Interviewer: The target is an HTH cro/C1-type domain-containing protein from Globicatella, with this sequence: MEQPYEINRYALEKAINQRRLKACQVADQVGISRNTMSRTLQGHTIPSLEVVNLISRFLKLTDREIIRIFHPKF

The starting design is an 89-residue minibinder: MSEYIKEAYKEIEKRAKELSKIAPDNPPLVFAIVSLRFVEKLAKLVAKGKISIKEAEKELLKFLKANPYSSKKLRETFMELLKEEVKEL

In silico complex, binder last:
């Protein structure tokens, strides 16, 4: 099966929601466009490692959370 | 090289080994995580006055340049994150 994206978007949404944030707030704070954030959450784009790290730092994600979100399941 | 920086490298190397066991098929992501943790550790050492910001920047850049998954853009991002992390501490 061919997929155009590889993140666990539901885990990312959960991590954002657990911190009482909205996706647009995360995008603004890490300096990516809201369109880029939206496309990432919809599975239309694979975030660069730069974006992964900016989000991970801002949300204070653990190593396990980063892997769960950004390392696709098989 | 400062003993604090040597200890930071040891901790980072241990973390890299553990993460490689968890995500063996995604070395670029392991590199990204380890680099972020190295930034955080170096920033704490700077904030505590254990090393200078110039020492931290030198070691971070050396670490990043040694890795094949490191692009110029990614290195610039981490150098900025180091400065921002120090400011927040």
């Amino acid at each position: 099966m061919e997929q155009p994206y590889e993140i666990n978007r539901y885990a990312l949404e959960k991590a954002i929601n657990q911190r009482r944030l909205k996706a647009c707030q995360v995008a603004d704070q890490v300096g990516i466009s809201r369109n880029t954030m939206s496309r990432t959450l919809q599975g239309h784009t694979i975030p660069s490692l730069e974006v992964v790290n900016l989000i991970s730092r801002f949300l204070k994600l653990t190593d396990r959370e980063i892997i769960r979100i950004f390392h696709p399941k098989f | 090289m400062s003993e604090y920086i040597k200890e930071a490298y040891k901790e980072i190397e241990k973390r890299a080994k553990e993460l490689s066991k968890i995500a063996p098929d995604n070395p670029p992501l392991v590199f990204a995580i380890v680099s972020l943790r190295f930034v955080e550790k170096l920033a704490k050492l700077v904030a505590k006055g254990k090393i200078s910001i110039k020492e931290a920047e030198k070691e971070l850049l050396k670490f990043l340049k040694a890795n094949p998954y490191s692009s110029k853009k990614l290195r610039e991002t981490f150098m900025e994150l180091l400065k921002e992390e120090v400011k927040e501490l």

Where do they meet?

Designer: On a mostly helical target surface that mixes hydrophobic L49, L54, I66, I67 and F70 with polar E50, N53, R57, D63 and H71. The binder faces it with helices 1, 2 and 4 and the loop between the first two. All structures and binding effects here come from evaluating modelled interfaces, not from measurement.

Interviewer: What happens with the binder swaps I33V, R37Q and E88R?

Designer: Predicted binding is greatly reduced, with no reliable placement on the target. Binder I33 rests against target D63, I66 and I67, while R37 forms a salt bridge with D63 and a hydrogen bond to the L61 backbone. Glutamine drops that charge, and E88R turns a partner of target R57 into a likely source of repulsion.

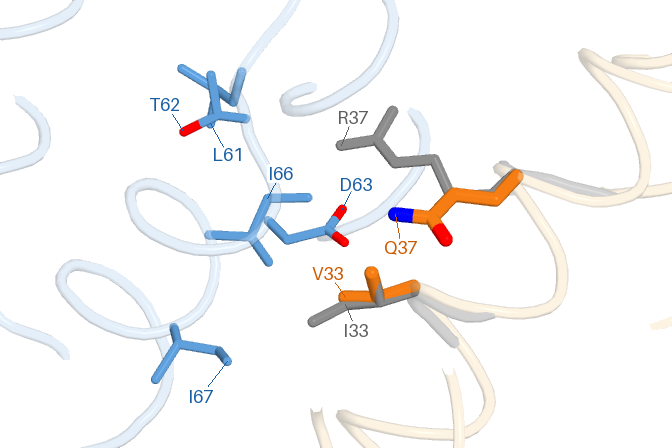
I33V and R37Q laid onto the earlier pose near target L61, D63, I66 and I67, with old side chains gray, new ones orange and target residues blue. The close-ups each come from a single predicted structure, whose polar contacts are dashed; some don't hold up in repeat predictions, and the text doesn't count them.

Interviewer: Back on the starting design, how about A32N and L36E?

Designer: Predicted binding is sharply reduced. Binder N32 still meets target L49, and E36 keeps leucine's contact with R57 but not S56. Helix 4 also loses contacts with target E50 and L54, so these polar replacements may disturb how the whole binder sits.

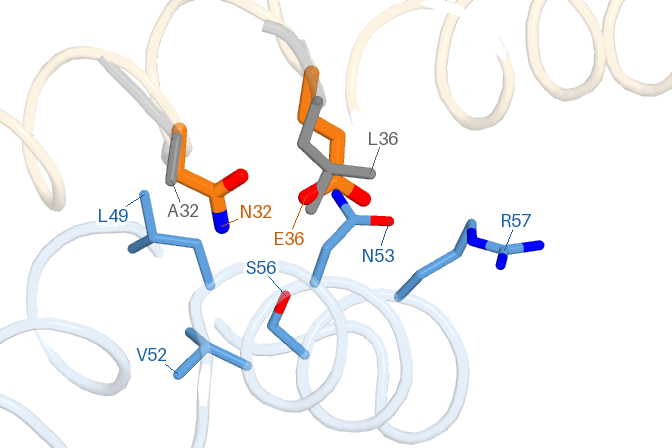
L36E and A32N beside target L49, N53, S56 and R57.

Interviewer: And L19K with N26E?

Designer: That candidate has much reduced predicted binding and no dependable pose. Binder L19 ordinarily lies against target D63, and loop residue N26 hydrogen-bonds to H71. Both new charges look plausible beside those partners, but shape may matter more.

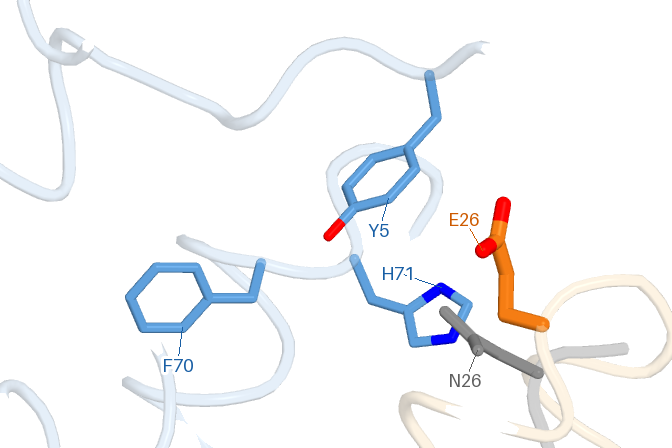
N26E near target Y5, F70 and H71.

Interviewer: What about I33V with E85G?

Designer: Predicted binding is reduced. The shorter binder V33 no longer reaches target I67, although L19, A23 and L29 now touch it. G85 gives up the salt bridge to target R57, and glycine may also weaken the helix.

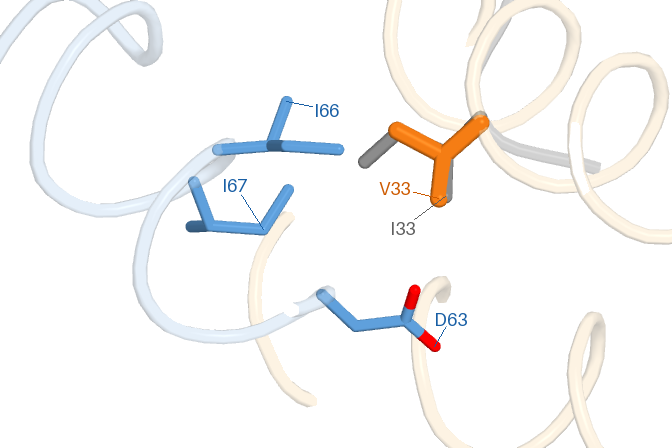
I33V beside target D63, I66 and I67.

Interviewer: How do A23S, P28A and L81K fare?

Designer: Predicted binding is reduced substantially, and no convincing complex forms. Binder A23 normally touches target H71, P28 grazes L49, and L81 lies across L54 and R57. Lysine between a leucine and an arginine is a likely mismatch, though the other swaps could contribute.

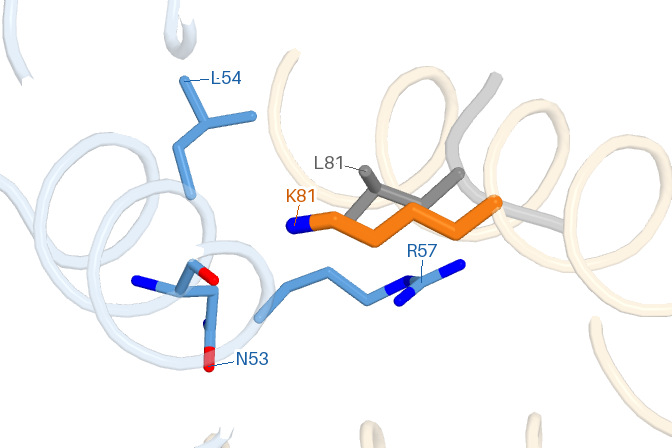
L81K near target N53, L54 and R57.

Interviewer: Suppose we take L29D, A32V and L36N.

Designer: Predicted binding is heavily reduced, leaving the pose uncertain. Binder L29 covers target F70 and H71, A32 meets L49, and L36 lies along S56 and R57. Replacing both leucines with short polar residues probably strips helix 2 of needed hydrophobic surface.

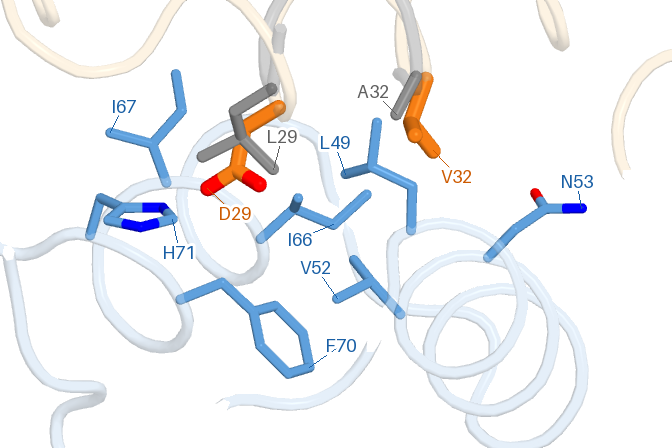
L29D and A32V near target L49, I67, F70 and H71.

Interviewer: What do E40Q and E80K do?

Designer: Predicted binding is improved, and this becomes the working design. Neither binder position makes a lasting target contact before or after, so contacts don't explain the gain. A more positive overall charge might play a part.

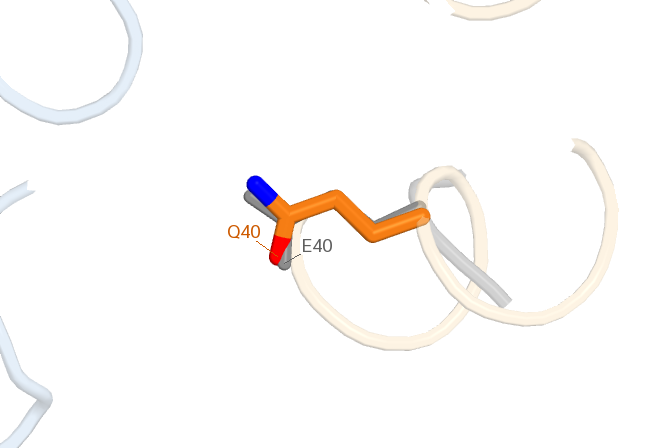
E40Q, with no target residue close enough to draw.

Interviewer: On that background, what about L19K and N26D?

Designer: Here predicted binding is strongly reduced, without a trustworthy pose. Aspartate keeps the shape of binder N26 but loses its amide, which may matter for bonding to target H71. However, L19K, facing target D63, accompanies both N26 swaps and could account for both results.

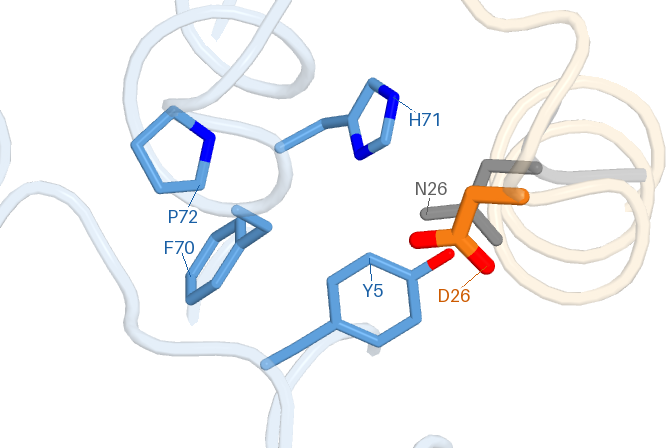
N26D near target Y5, F70, H71 and P72.

Interviewer: And R15N with A23H?

Designer: They leave predicted binding far reduced and the binder's position unresolved. Asparagine cannot replace the salt bridge from binder R15 to target D63, and histidine may crowd the spot where little A23 meets target H71.

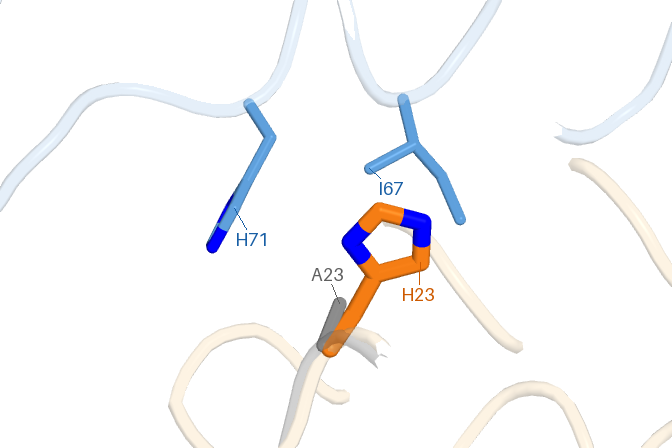
A23H laid onto the earlier pose near target I67 and H71.

Interviewer: What comes of D25A and L29A?

Designer: A large reduction in predicted binding, again with no settled pose. Binder D25 hydrogen-bonds to target H71, while L29 nestles against H71 and F70. Alanines remove both polar and hydrophobic support, probably loosening this end of the interface.

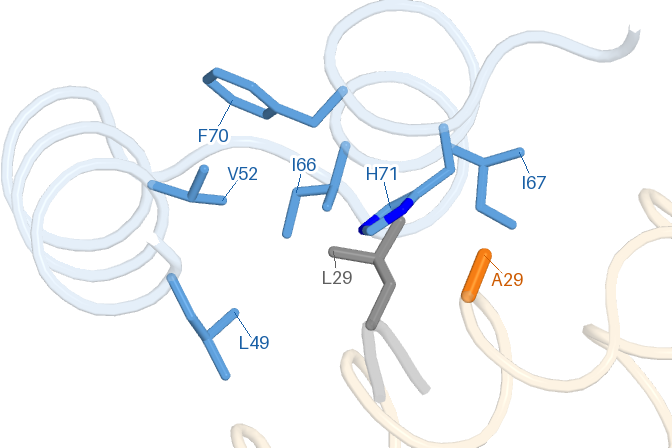
L29A near target I66, I67, F70 and H71.

Interviewer: How about F78K and E85Y?

Designer: Predicted binding is reduced. Binder K78 keeps phenylalanine's contact with target N53 and adds a hydrogen bond, and others appear from the A32 backbone to N53 and from S71 to E50. But Y85 only leans on target R57, without a salt bridge, and binder L36 loses touch with that arginine. The new bonds apparently don't compensate.

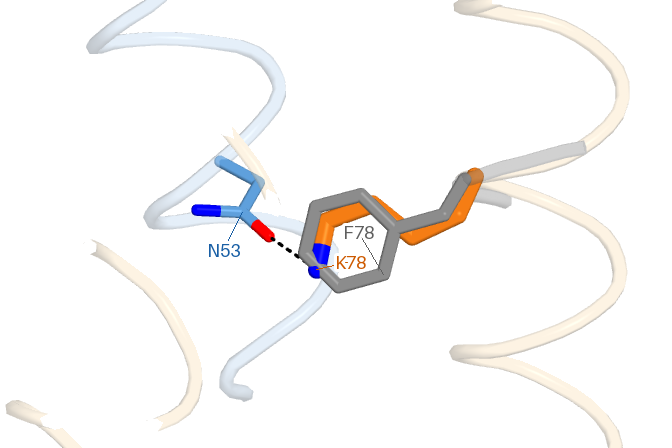
F78K beside target N53.

Interviewer: What about R15K, Y69H and L81I?

Designer: Predicted binding is essentially unchanged, so the working design stays. Binder K15 preserves the salt bridge to target D63, I81 still meets L54 and R57, and position 69 has no persistent target contact. Nearby contacts shift, but the swaps at the interface conserve their chemistry.

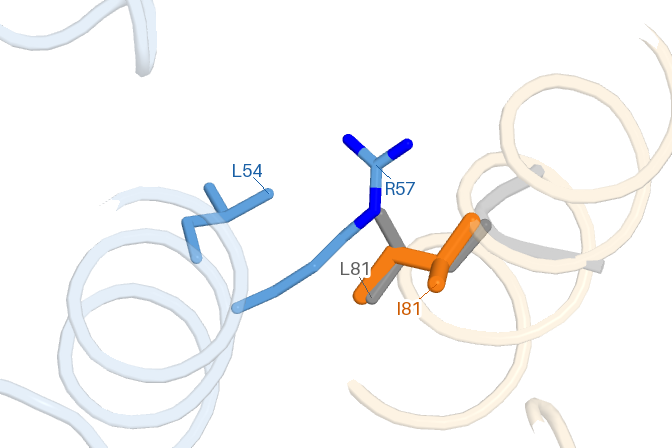
L81I beside target L54 and R57.

Interviewer: And Y69H, M79L and L81I?

Designer: Again predicted binding is about unchanged, and nothing carries forward. Binder positions 69 and 79 stay off the interface, while isoleucine at 81 covers target L54 and R57 much as leucine does.

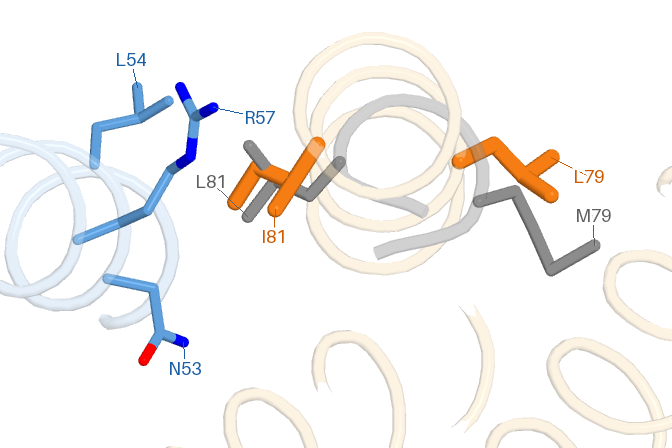
L81I and M79L, shown with target N53, L54 and R57.

Interviewer: What happens with R15T, A32F and L81I?

Designer: Predicted binding is severely reduced, with no credible docking. Binder T15 lacks the charge to pair with target D63, and F32 puts a ring where alanine fits against L49. Those are the likelier causes, since L81I is tolerated in other candidates.

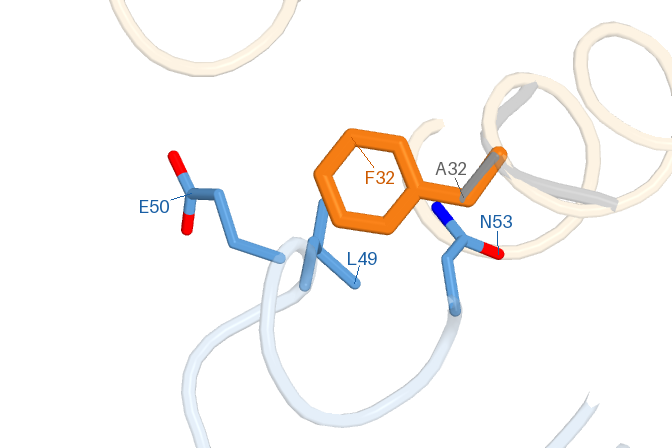
A32F laid onto the earlier pose near target L49, E50 and N53.

Interviewer: How do V39T, F78M and L81I compare?

Designer: With these, predicted binding is improved, and all three join the working design. Binder M78 retains contact with target N53, I81 keeps L54 and R57, and position 39 remains without a regular partner. Binder P28 now settles against target L49, the A32 backbone hydrogen-bonds to N53, and E85 lies closer along R57. Flexible methionine may permit a snugger fit, but its effect isn't isolated.

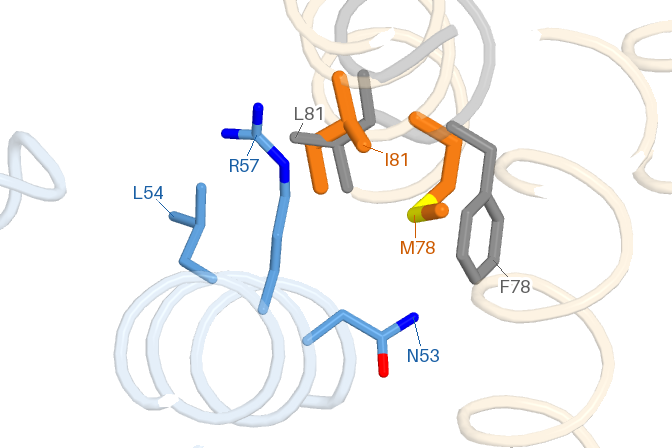
L81I and F78M beside target N53, L54 and R57.

Interviewer: From there, what about L19F and A32Y?

Designer: Predicted binding is drastically reduced, and the pose becomes unreliable. Binder L19 touches target D63, while A32 sits so near L49 and N53 that its backbone bonds to the asparagine. Aromatic rings probably demand too much room, particularly at 32.

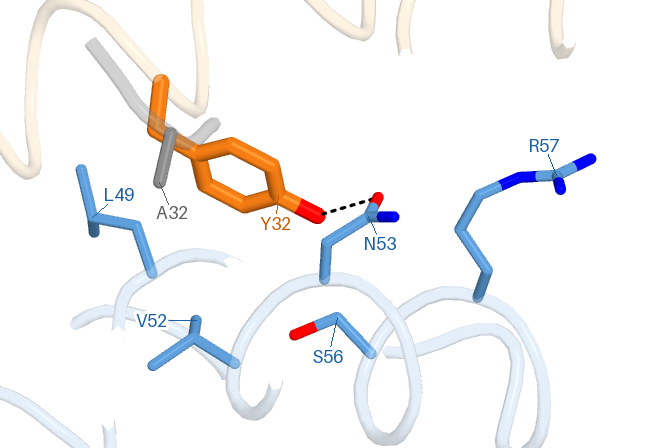
A32Y near target L49, V52 and N53.

Interviewer: And A32L with L74E?

Designer: Predicted binding is also greatly reduced. Binder L32 touches target L49, V52 and N53, but E74 nearly loses L49 and brings a negative charge to where leucine meets E50. Binder T77 gains a hydrogen bond to E50 yet leaves L54, and M78 leaves N53. Bulk and charge repulsion could both be displacing helix 4.

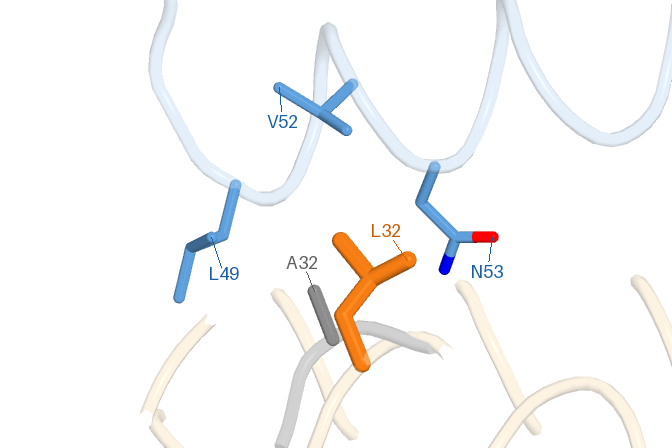
A32L beside target L49, V52 and N53.

Interviewer: What about I33L, L36Q and R37A?

Designer: This candidate shows reduced predicted binding. Binder L33 keeps target I66 but loses D63 and I67, Q36 moves from R57 to N53, and A37 abandons D63 and the L61 backbone. New contacts from the binder's loop to target P4 and Y5 don't seem to make up for that.

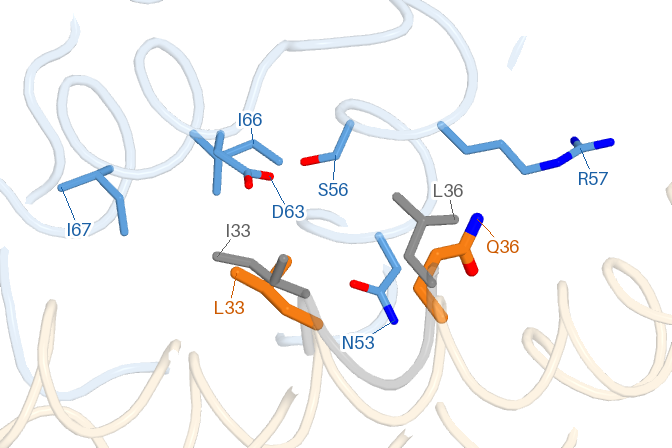
I33L and L36Q near target N53, R57, D63, I66 and I67.

Interviewer: And F31R with I81L?

Designer: Predicted binding is more or less unchanged, so neither is kept. Binder F31 only brushes target L49, and R31 makes no consistent contact. Binder S35 and L36 gain contacts with N53 as P28 loses L49. Leucine at 81 still meets target L54 and R57, suggesting that either isomer serves.

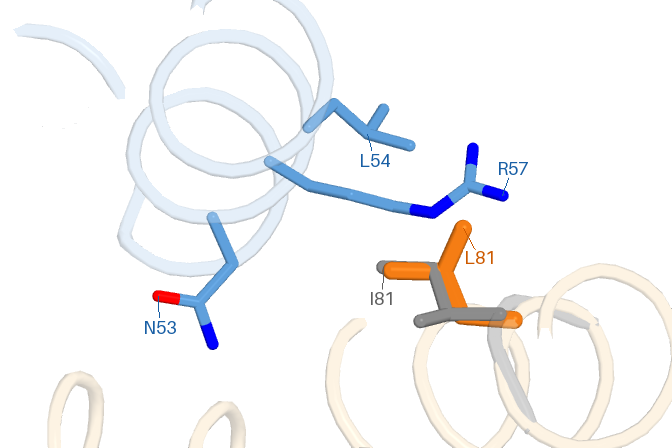
I81L beside target N53, L54 and R57.

Interviewer: Which design comes out best overall?

Designer: The one carrying V39T, E40Q, F78M, E80K and L81I. Its predicted binding is greatly improved over the start, and its interface is modelled with confidence. Its sequence is: MSEYIKEAYKEIEKRAKELSKIAPDNPPLVFAIVSLRFTQKLAKLVAKGKISIKEAEKELLKFLKANPYSSKKLRETMMKILKEEVKEL

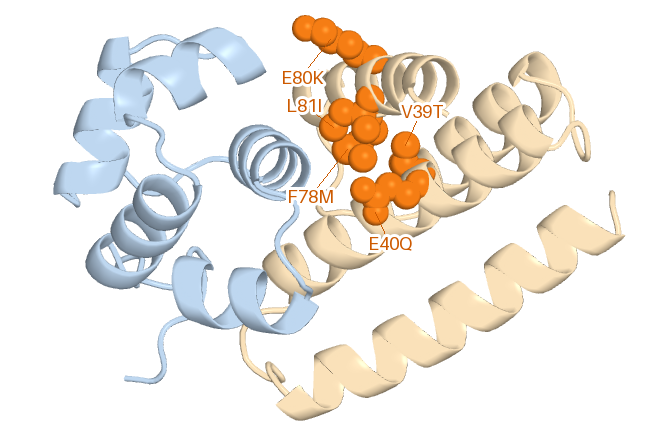
The final complex, with the target pale blue, the binder pale orange and side chains that differ from the start as orange spheres.

Interviewer: So what does this target want from a binder?

Designer: The predictions favor hydrophobic contacts framed by complementary charges, although the swaps come in groups and individual roles are inferred. Binder L29 and I33 cover the target's I66, I67 and F70 patch, with I22 alongside and L19 against D63. L74 covers target L49, L36 lies along R57, and leucine or isoleucine at 81 meets L54. Methionine at 78 suits target N53, and alanine at 32 allows a close approach to it.

Target D63 favors positive partners, with arginine or lysine at binder 15 and arginine at 37. Target R57 favors the glutamates at 84, 85 and 88, and target H71 favors small A23 with hydrogen bonds from D25 and N26.

The predictions argue against enlarging binder A32, putting charges at L19, L29, L36, L74 or position 81, trimming I33, and removing the salt bridges. Positions without direct contact, such as 39, 40 and 80, leave more room for variation.